The surface this binder covers on its target, an SRPBCC family protein from the Terrabacteria group, is a helical stretch rich in nonpolar side chains, together with the loops beside it. The binder is a 63-residue miniprotein with three helices. Every structure and binding outcome described here is computed, not measured.

Target sequence: MDIASTTSIARPAAEVFAFVADVRNDPKWHTDILEATLTDDRPVGAGSTFAIKFKPFMGQSEGTTTVASYEPPHRVVMTGRMGKMAPTITLTVEPEGAGSRFTRRVEMHAPGLLRIMAPFMGGWMRKHNAGFLVNLKQVLESRGD

Starting binder: SDPEEDRRTINAMIKYLERAIEENPDEESEEKKKPERLLSIIKRRKDKGLTTQDAFDIAAELN

A model of the two together, with the target as the first chain:
Amino acid sequence: MDIASTTSIARPAAEVFAFVADVRNDPKWHTDILEATLTDDRPVGAGSTFAIKFKPFMGQSEGTTTVASYEPPHRVVMTGRMGKMAPTITLTVEPEGAGSRFTRRVEMHAPGLLRIMAPFMGGWMRKHNAGFLVNLKQVLESRGD
Amino acid sequence: SDPEEDRRTINAMIKYLERAIEENPDEESEEKKKPERLLSIIKRRKDKGLTTQDAFDIAAELN
Repeated sequence: MDIASTTSIARPAAEVFAFVADVRNDPKWHTDILEATLTDDRPVGAGSTFAIKFKPFMGQSEGTTTVASYEPPHRVVMTGRMGKMAPTITLTVEPEGAGSRFTRRVEMHAPGLLRIMAPFMGGWMRKHNAGFLVNLKQVLESRGD
Repeated sequence: SDPEEDRRTINAMIKYLERAIEENPDEESEEKKKPERLLSIIKRRKDKGLTTQDAFDIAAELN
């Protein structure tokens, strides 16, 4: 599966990137993530790993996210581990006028019987993930200016 | 999600699984049994408010 969602955010690209690239902020906008902690004391960058707790999904409720590449203020690639699932998450932020265009891409291989269900999983994920971006937009745009 | 949308999606899943099972008549018994088990569970539970996420959770458990 390869699911991308995009939204405009009326904030500068560097501000948007700094917020989304720090996975500890995910519980503020990603309604399925309950907690995220950075596993060391270093600033966020390539190799940073977050321990995550999330609402139960397909028999899993905990996992990790590791930063695979870190290119501020435009792009971060992360790899997740949730049981046998290993999604790749790509966040991109492009300037758009005085604001930004944010894209979140999730690539994931659905194992076994879930592969047969892939058409429905793709549609469900696309709708569900678009909701996270609506939340993100609201959170970032409602910060005091 | 919307209960009406979940009901429509669950009904579409049922039709899809029925077709997938029919299109593999020569498959080994085990290959056909997992989709048939999933279909059976979904049919039994659809009238009890089964959600789309519930169907994915069941499919993951049967793996």

In the starting model, the binder's first helix lies along target residues Ile116, Met117, Pro119 and Phe120, and its second meets Leu113. The third runs past Trp124 and the loop from Pro56 to Met58. Each round makes one or more replacements in the parent sequence, the best design up to that point.

The first round tries A60N in the third helix, where the binder's Ala60 rests against target Met58. The binder bearing A60N is predicted to stick to the target less well than the parent sequence. Asn60 keeps that contact, adds a hydrogen bond to the Met58 backbone and reaches Leu114. These gains may not repay the cost of stripping water from an amide between nonpolar side chains.

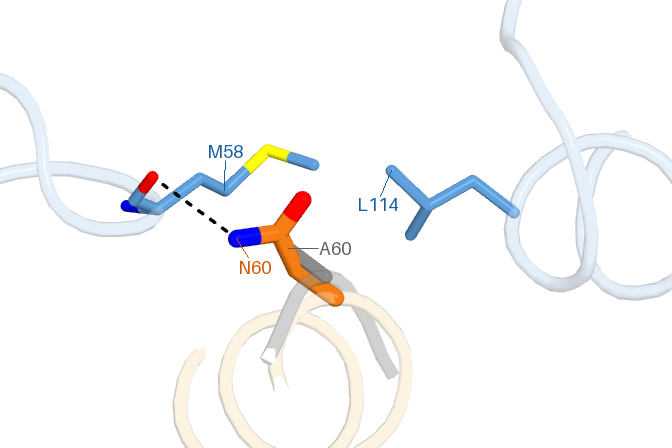
A60N with target Met58 and Leu114; in the close-ups, the old side chain is gray, the new one orange and target residues blue. These views use one predicted model apiece and draw its polar contacts as dashes; the text follows the consensus of the predictions, so the two can differ.

A12M/M13Y alters neighbors in the first helix. Binder Ala12 touches target Phe120, while Met13 touches both Phe120 and Met117. This variant is predicted to bind far less tightly than the parent sequence. The model finds no reliable placement for it. Both replacements add bulk facing Phe120, so crowding is plausible, though neither can be blamed individually.

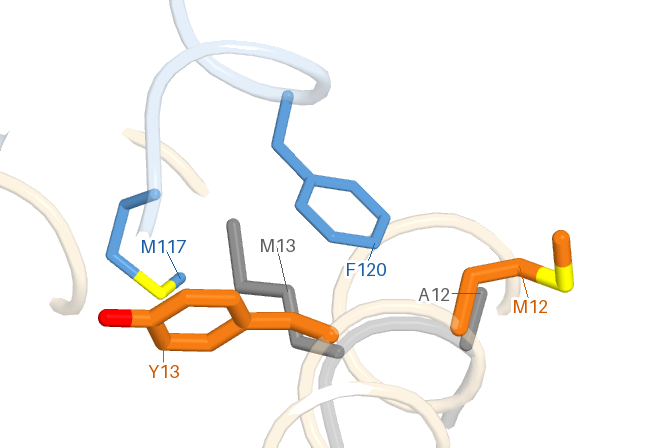
A12M/M13Y, superimposed on the earlier pose, with target Met117 and Phe120.

F56R replaces a third-helix ring that nestles among target Met58, Phe120, Met121 and Trp124. The F56R form is expected to grip the target much less tightly. The binder adopts a different pose, in which Arg56 only grazes Ile116. A pocket of methionines and aromatic rings offers no counter-charge, which probably makes arginine costly to bury there.

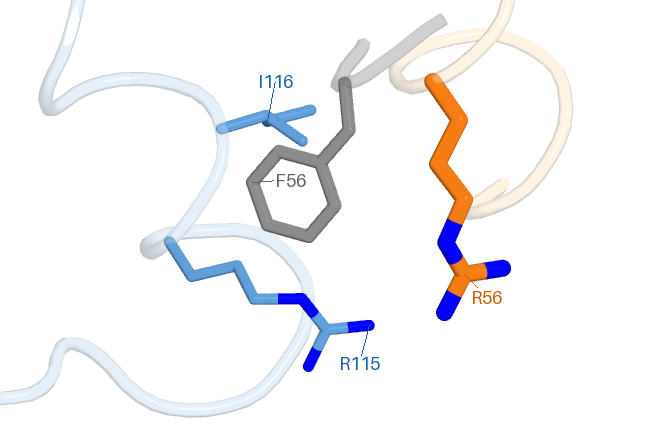
F56R with target Arg115 and Ile116, the earlier binder superimposed on the new pose.

The next round combines A60G/N63Q. Binder Ala60 contacts target Met58, and the terminal Asn63 touches Gly112 while hydrogen-bonding to the backbone of Pro111 and Leu113. Applied to the parent sequence, the pair is predicted to disfavor binding. Gln63 keeps the hydrogen bonds but leaves Gly112, and Gly60 merely brushes Met58 and Leu114. Glycine removes a methyl group and tends to destabilize helices, a possible explanation that this round alone cannot isolate.

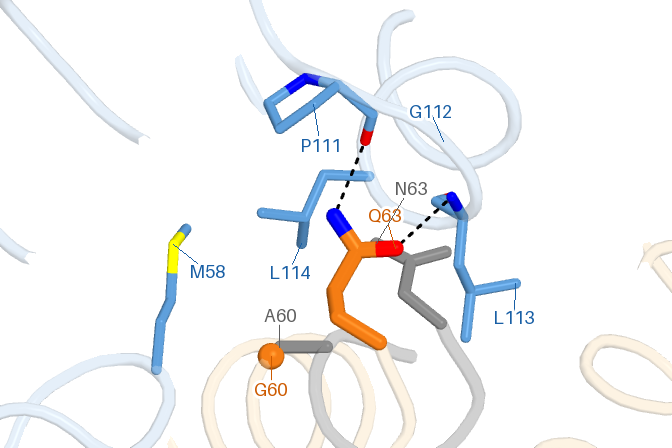
A60G/N63Q with target Met58, Pro111, Gly112, Leu113 and Leu114.

T9Q/L38K involves two helices. Binder Thr9, in the first, skims target Phe120, and Leu38, in the second, lies against Leu113 and Met117. By the prediction, this variant probably binds far less strongly. No dependable complex emerges. Putting a charge against Leu113 and Met117 is a likely liability, although the longer side chain at position 9 may contribute.

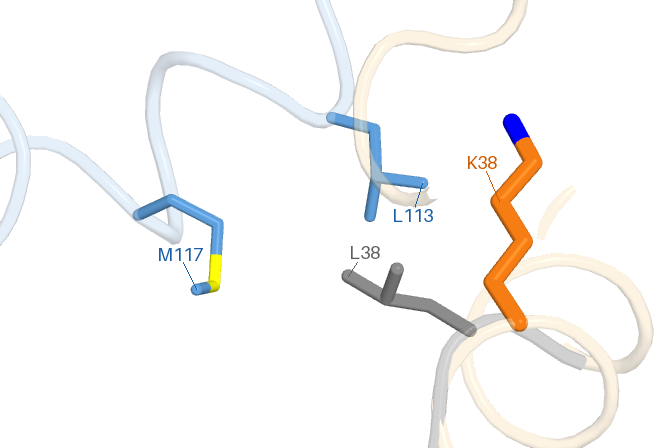
L38K, with the variant superimposed on the earlier pose, beside target Leu113 and Met117.

N63F puts a ring in place of the terminal amide that bonds to the backbone of target Pro111 and Leu113. From what the model says, it likely diminishes binding. Phe63 lies against Leu113 and Leu114, the hydrogen bonds vanish, and contacts shift along the other helices. Added nonpolar contact apparently cannot make up for losing a polar partner for this exposed backbone.

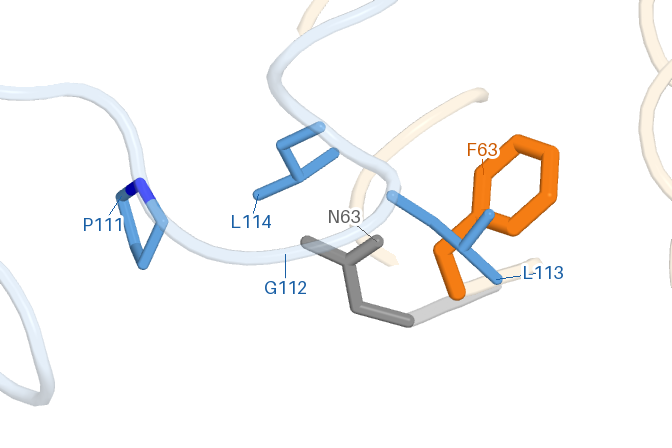
N63F with target Pro111, Gly112, Leu113 and Leu114.

L17M changes a first-helix leucine that touches target Met117. The binder bearing L17M is predicted to stick far less well than the parent sequence. The model cannot place it with confidence, and the contacts do not explain so large an effect from so mild a change. Leucine's branched shape may help hold the binder's own helices together.

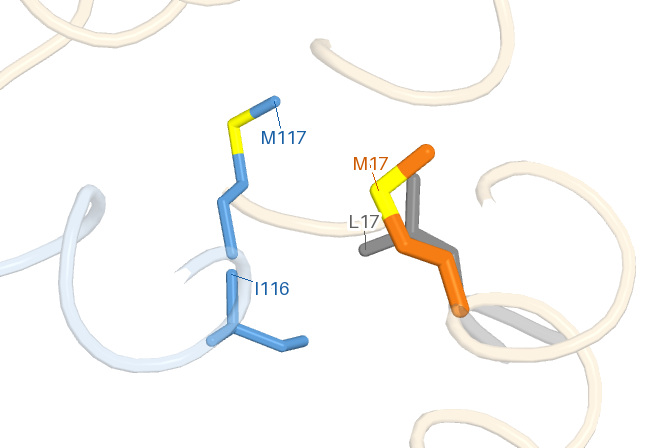
L17M with target Ile116 and Met117.

M13E changes the first-helix methionine that spans target Met117 and Phe120. The computed result is a variant that binds far less tightly than the parent sequence. Again no trustworthy pose is found. A carboxylate here would probably lose its water without gaining a partner. Together with A12M/M13Y, this suggests that the site suits a flexible, nonpolar side chain.

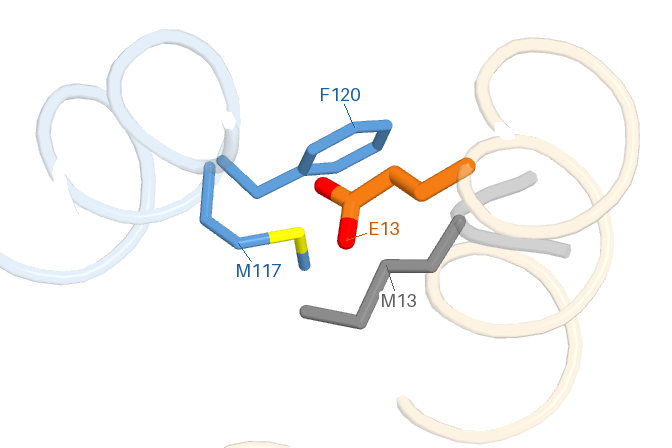
M13E, superimposed on the earlier pose, with target Met117 and Phe120.

P35K falls in the second helix, where the binder's Pro35 touches target Leu113. The P35K form is predicted to grip the target more tightly, and it becomes the parent sequence. Lys35 contacts Ile116 instead, and binder Ala60 gains Leu114. Meanwhile, binder Tyr16 loses Pro119 and its hydrogen bond to the Ile116 backbone, and Leu17 loses Met117, so contacts alone do not explain the gain. Removing proline may regularize the helix, while lysine can lay its hydrocarbon stem on Ile116 and leave its charge in water.

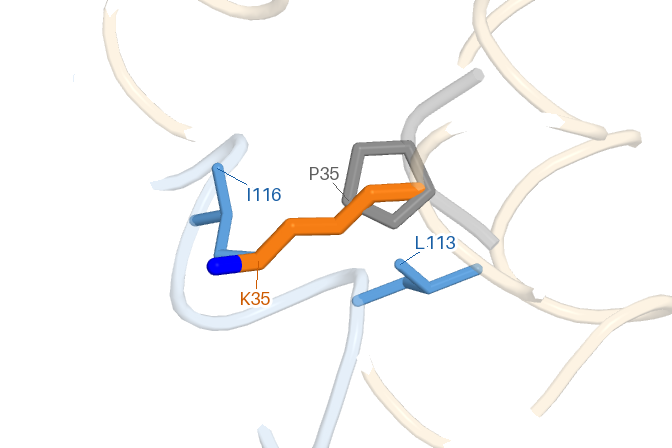
P35K with target Leu113 and Ile116.

F56I returns to the binder ring seated among target Met58, Phe120, Met121 and Trp124. Applied to the new parent sequence, it strongly disfavors binding in the model. Ile56 retains only Met121, and nearby Gln53 loses both its hydrogen bond to the target's Pro56 backbone and its contact with Phe57. Being nonpolar is evidently not enough: the pocket seems to need the reach and flat face of a ring.

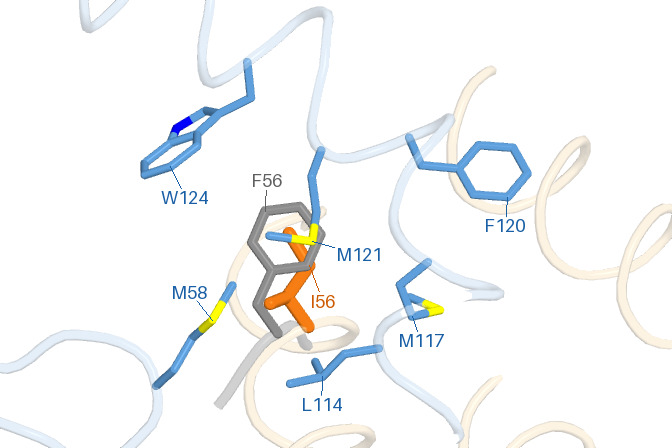
F56I with target Met58, Leu114, Met117, Phe120, Met121 and Trp124.

Y16F/K35M alters binder Tyr16, which now touches target Ile116 and Phe120, and Lys35, which touches Ile116. The modelled variant probably binds less strongly. Both new side chains keep those partners, while binder Glu31 gains Ile116 and Ala12 loses Phe120. Such small shifts give no clear cause. The hydroxyl, the charge or both may be useful at this edge of the interface.

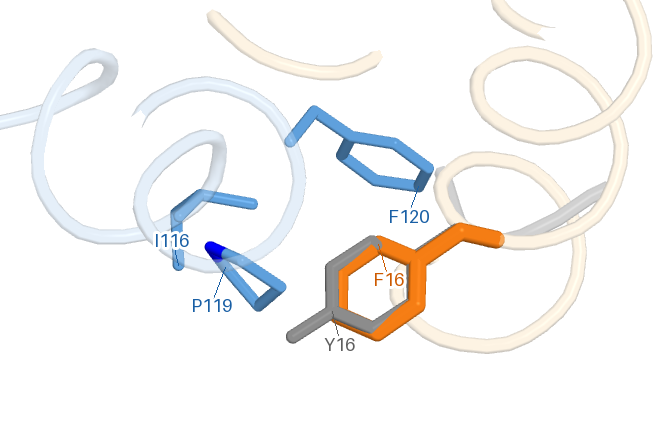
Y16F with target Ile116, Pro119 and Phe120.

F56L/N63L replaces both the binder's ring in the pocket by target Trp124 and its amide bonded to the backbone of Pro111 and Leu113. From what the model says, the pair likely diminishes binding. Leu56 touches Met117, Met121 and Trp124 but misses Met58 and Phe120. Leu63 meets Leu113, Leu114 and Ile116 without hydrogen bonding. Both losses echo earlier rounds, though their shares cannot be separated.

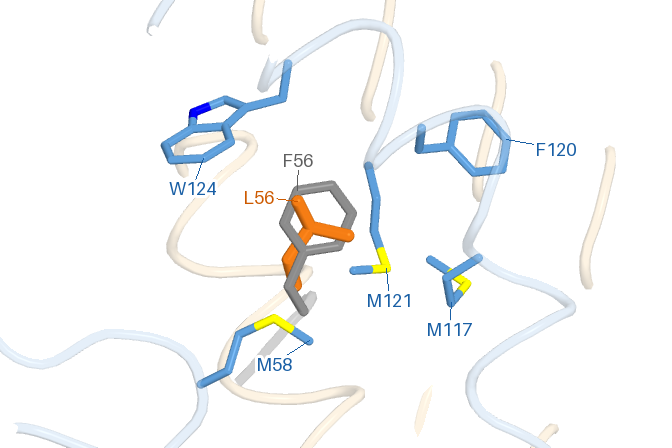
F56L with target Met58, Met117, Phe120, Met121 and Trp124.

E31L/A55V changes binder Glu31 in the second helix and Ala55 in the third, neither of which has a consistent target contact. The binder bearing E31L/A55V is predicted to stick better than the parent sequence, and it takes over that role. Leu31 covers target Gly112, Leu113 and Ile116, while Val55 just grazes Met117. Binder Tyr16 recovers its hydrogen bond to the Ile116 backbone, and Leu17 regains Met117. Extending the nonpolar face with leucine is an appealing explanation, but valine could also help by firming up the binder's core.

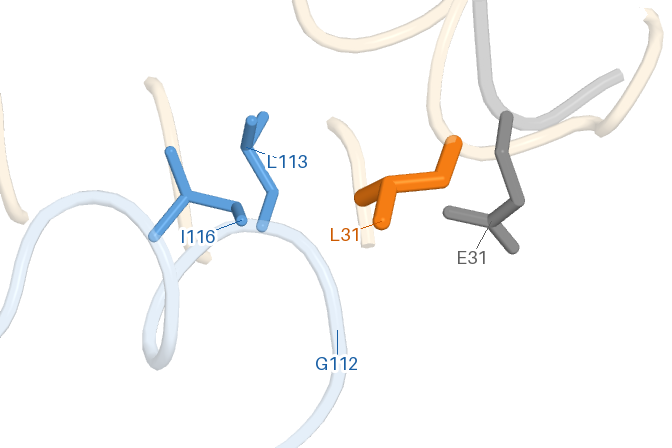
E31L with target Gly112, Leu113 and Ile116.

L62F enlarges a residue at the end of the third helix that touches target Leu113. This variant is computed to bind far less tightly than the parent sequence. Phe62 still meets Leu113, and binder Phe56 and Ala59 gain Leu114. However, Ala59 loses Leu113, Leu31 loses Gly112, and Gln53 loses its bond to the Pro56 backbone. The larger ring may pry the binder out of register.

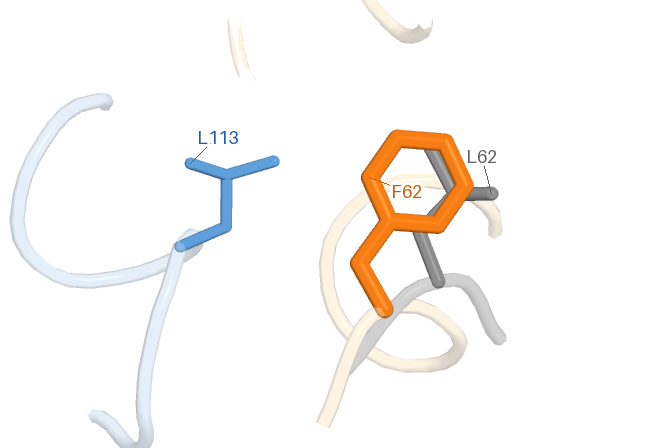
L62F with target Leu113.

N63Q is now tried alone, on a parent sequence whose Asn63 touches target Leu113 and bonds to its backbone and that of Pro111. The N63Q form is predicted to grip about as tightly, and it is not carried forward. Gln63 keeps those hydrogen bonds, adds one to the Leu114 backbone, and touches Pro111 and Leu114. Either amide seems to serve. This also points toward glycine as the weakness of A60G/N63Q, although the parent sequence has since changed.

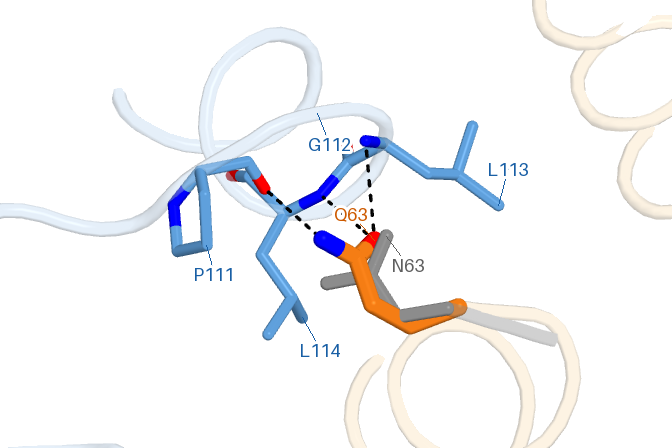
N63Q with target Pro111, Gly112, Leu113 and Leu114.

L17M/L38P replaces binder Leu17, which touches target Met117, and Leu38, which touches Leu113 and Met117. Applied to the parent sequence, the pair is predicted to disfavor binding severely. No credible pose results. Proline within the second helix would remove a backbone hydrogen bond and probably distort it. Yet L17M alone had a similar effect earlier, so the cost of proline remains uncertain.

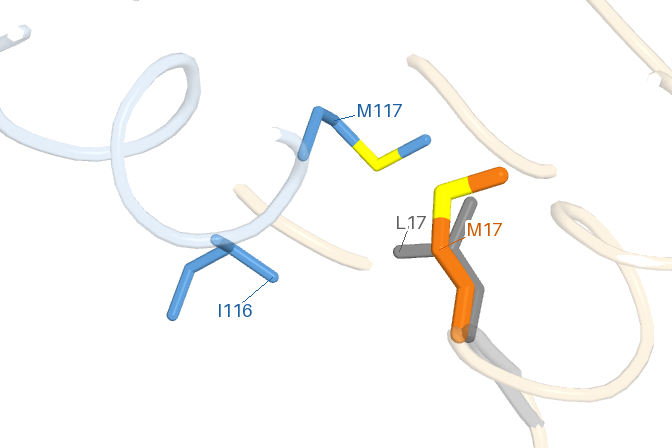
L17M, with the variant superimposed on the earlier pose, beside target Ile116 and Met117.

E5I changes the first-helix glutamate that forms a salt bridge with target Lys127. In the prediction, this variant probably binds far less strongly. Ile5 finds no lasting partner. Binder Asp2 now touches and hydrogen-bonds to Trp124, but Phe56 loses Phe120 and Ala60 loses Leu114. The charge pair may fix one end of the binder and so keep the nonpolar contacts aligned.

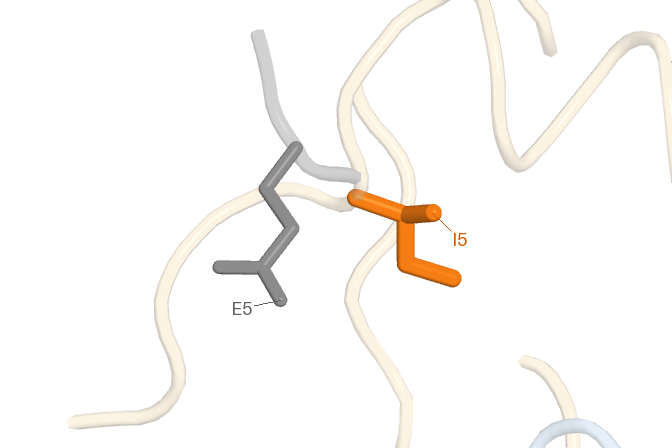
E5I, with the earlier binder superimposed on the new pose and no target residue near enough to draw.

The best design overall carries E31L/P35K/A55V. It is predicted to bind far better than the starting binder, with a confidently modelled interface.

Final binder: SDPEEDRRTINAMIKYLERAIEENPDEESELKKKKERLLSIIKRRKDKGLTTQDVFDIAAELN

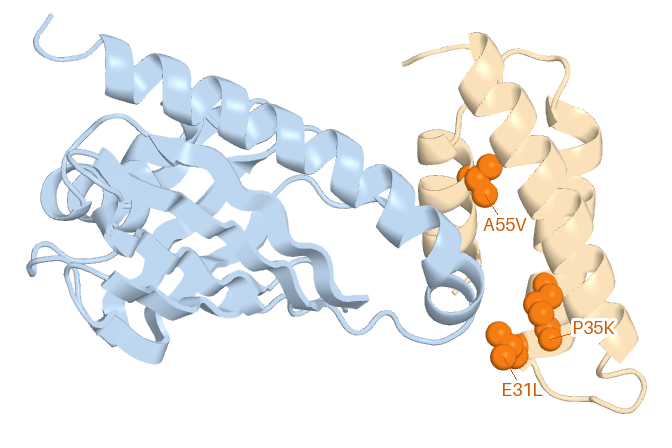
The final complex, with the target pale blue, the binder pale orange and side chains that differ from the start as orange spheres.

For this target, the predictions favor a closely fitted nonpolar face secured by polar contacts at its edges. At the center they favor phenylalanine at binder position 56, filling the pocket of target Met58, Phe120, Met121 and Trp124. Around it they favor methionine at 13, leucines at 17, 38 and 62, and alanine at 60, which together cover target Met58, Leu113, Leu114, Met117 and Phe120. Near target Ile116, lysine is preferred to proline at binder position 35. Leucine at 31 with valine at 55 is supported only as a pair, and the evidence for keeping Ala12, Tyr16 and Leu38 likewise comes from combined replacements.

At the edges, the predictions favor glutamate at binder position 5, opposite target Lys127, and an amide at 63 for the backbone of Pro111 and Leu113. They weigh against charges in the nonpolar center, smaller aliphatic side chains at 56, extra bulk at 62 or at 12 and 13 together, and nonpolar replacements for either polar anchor.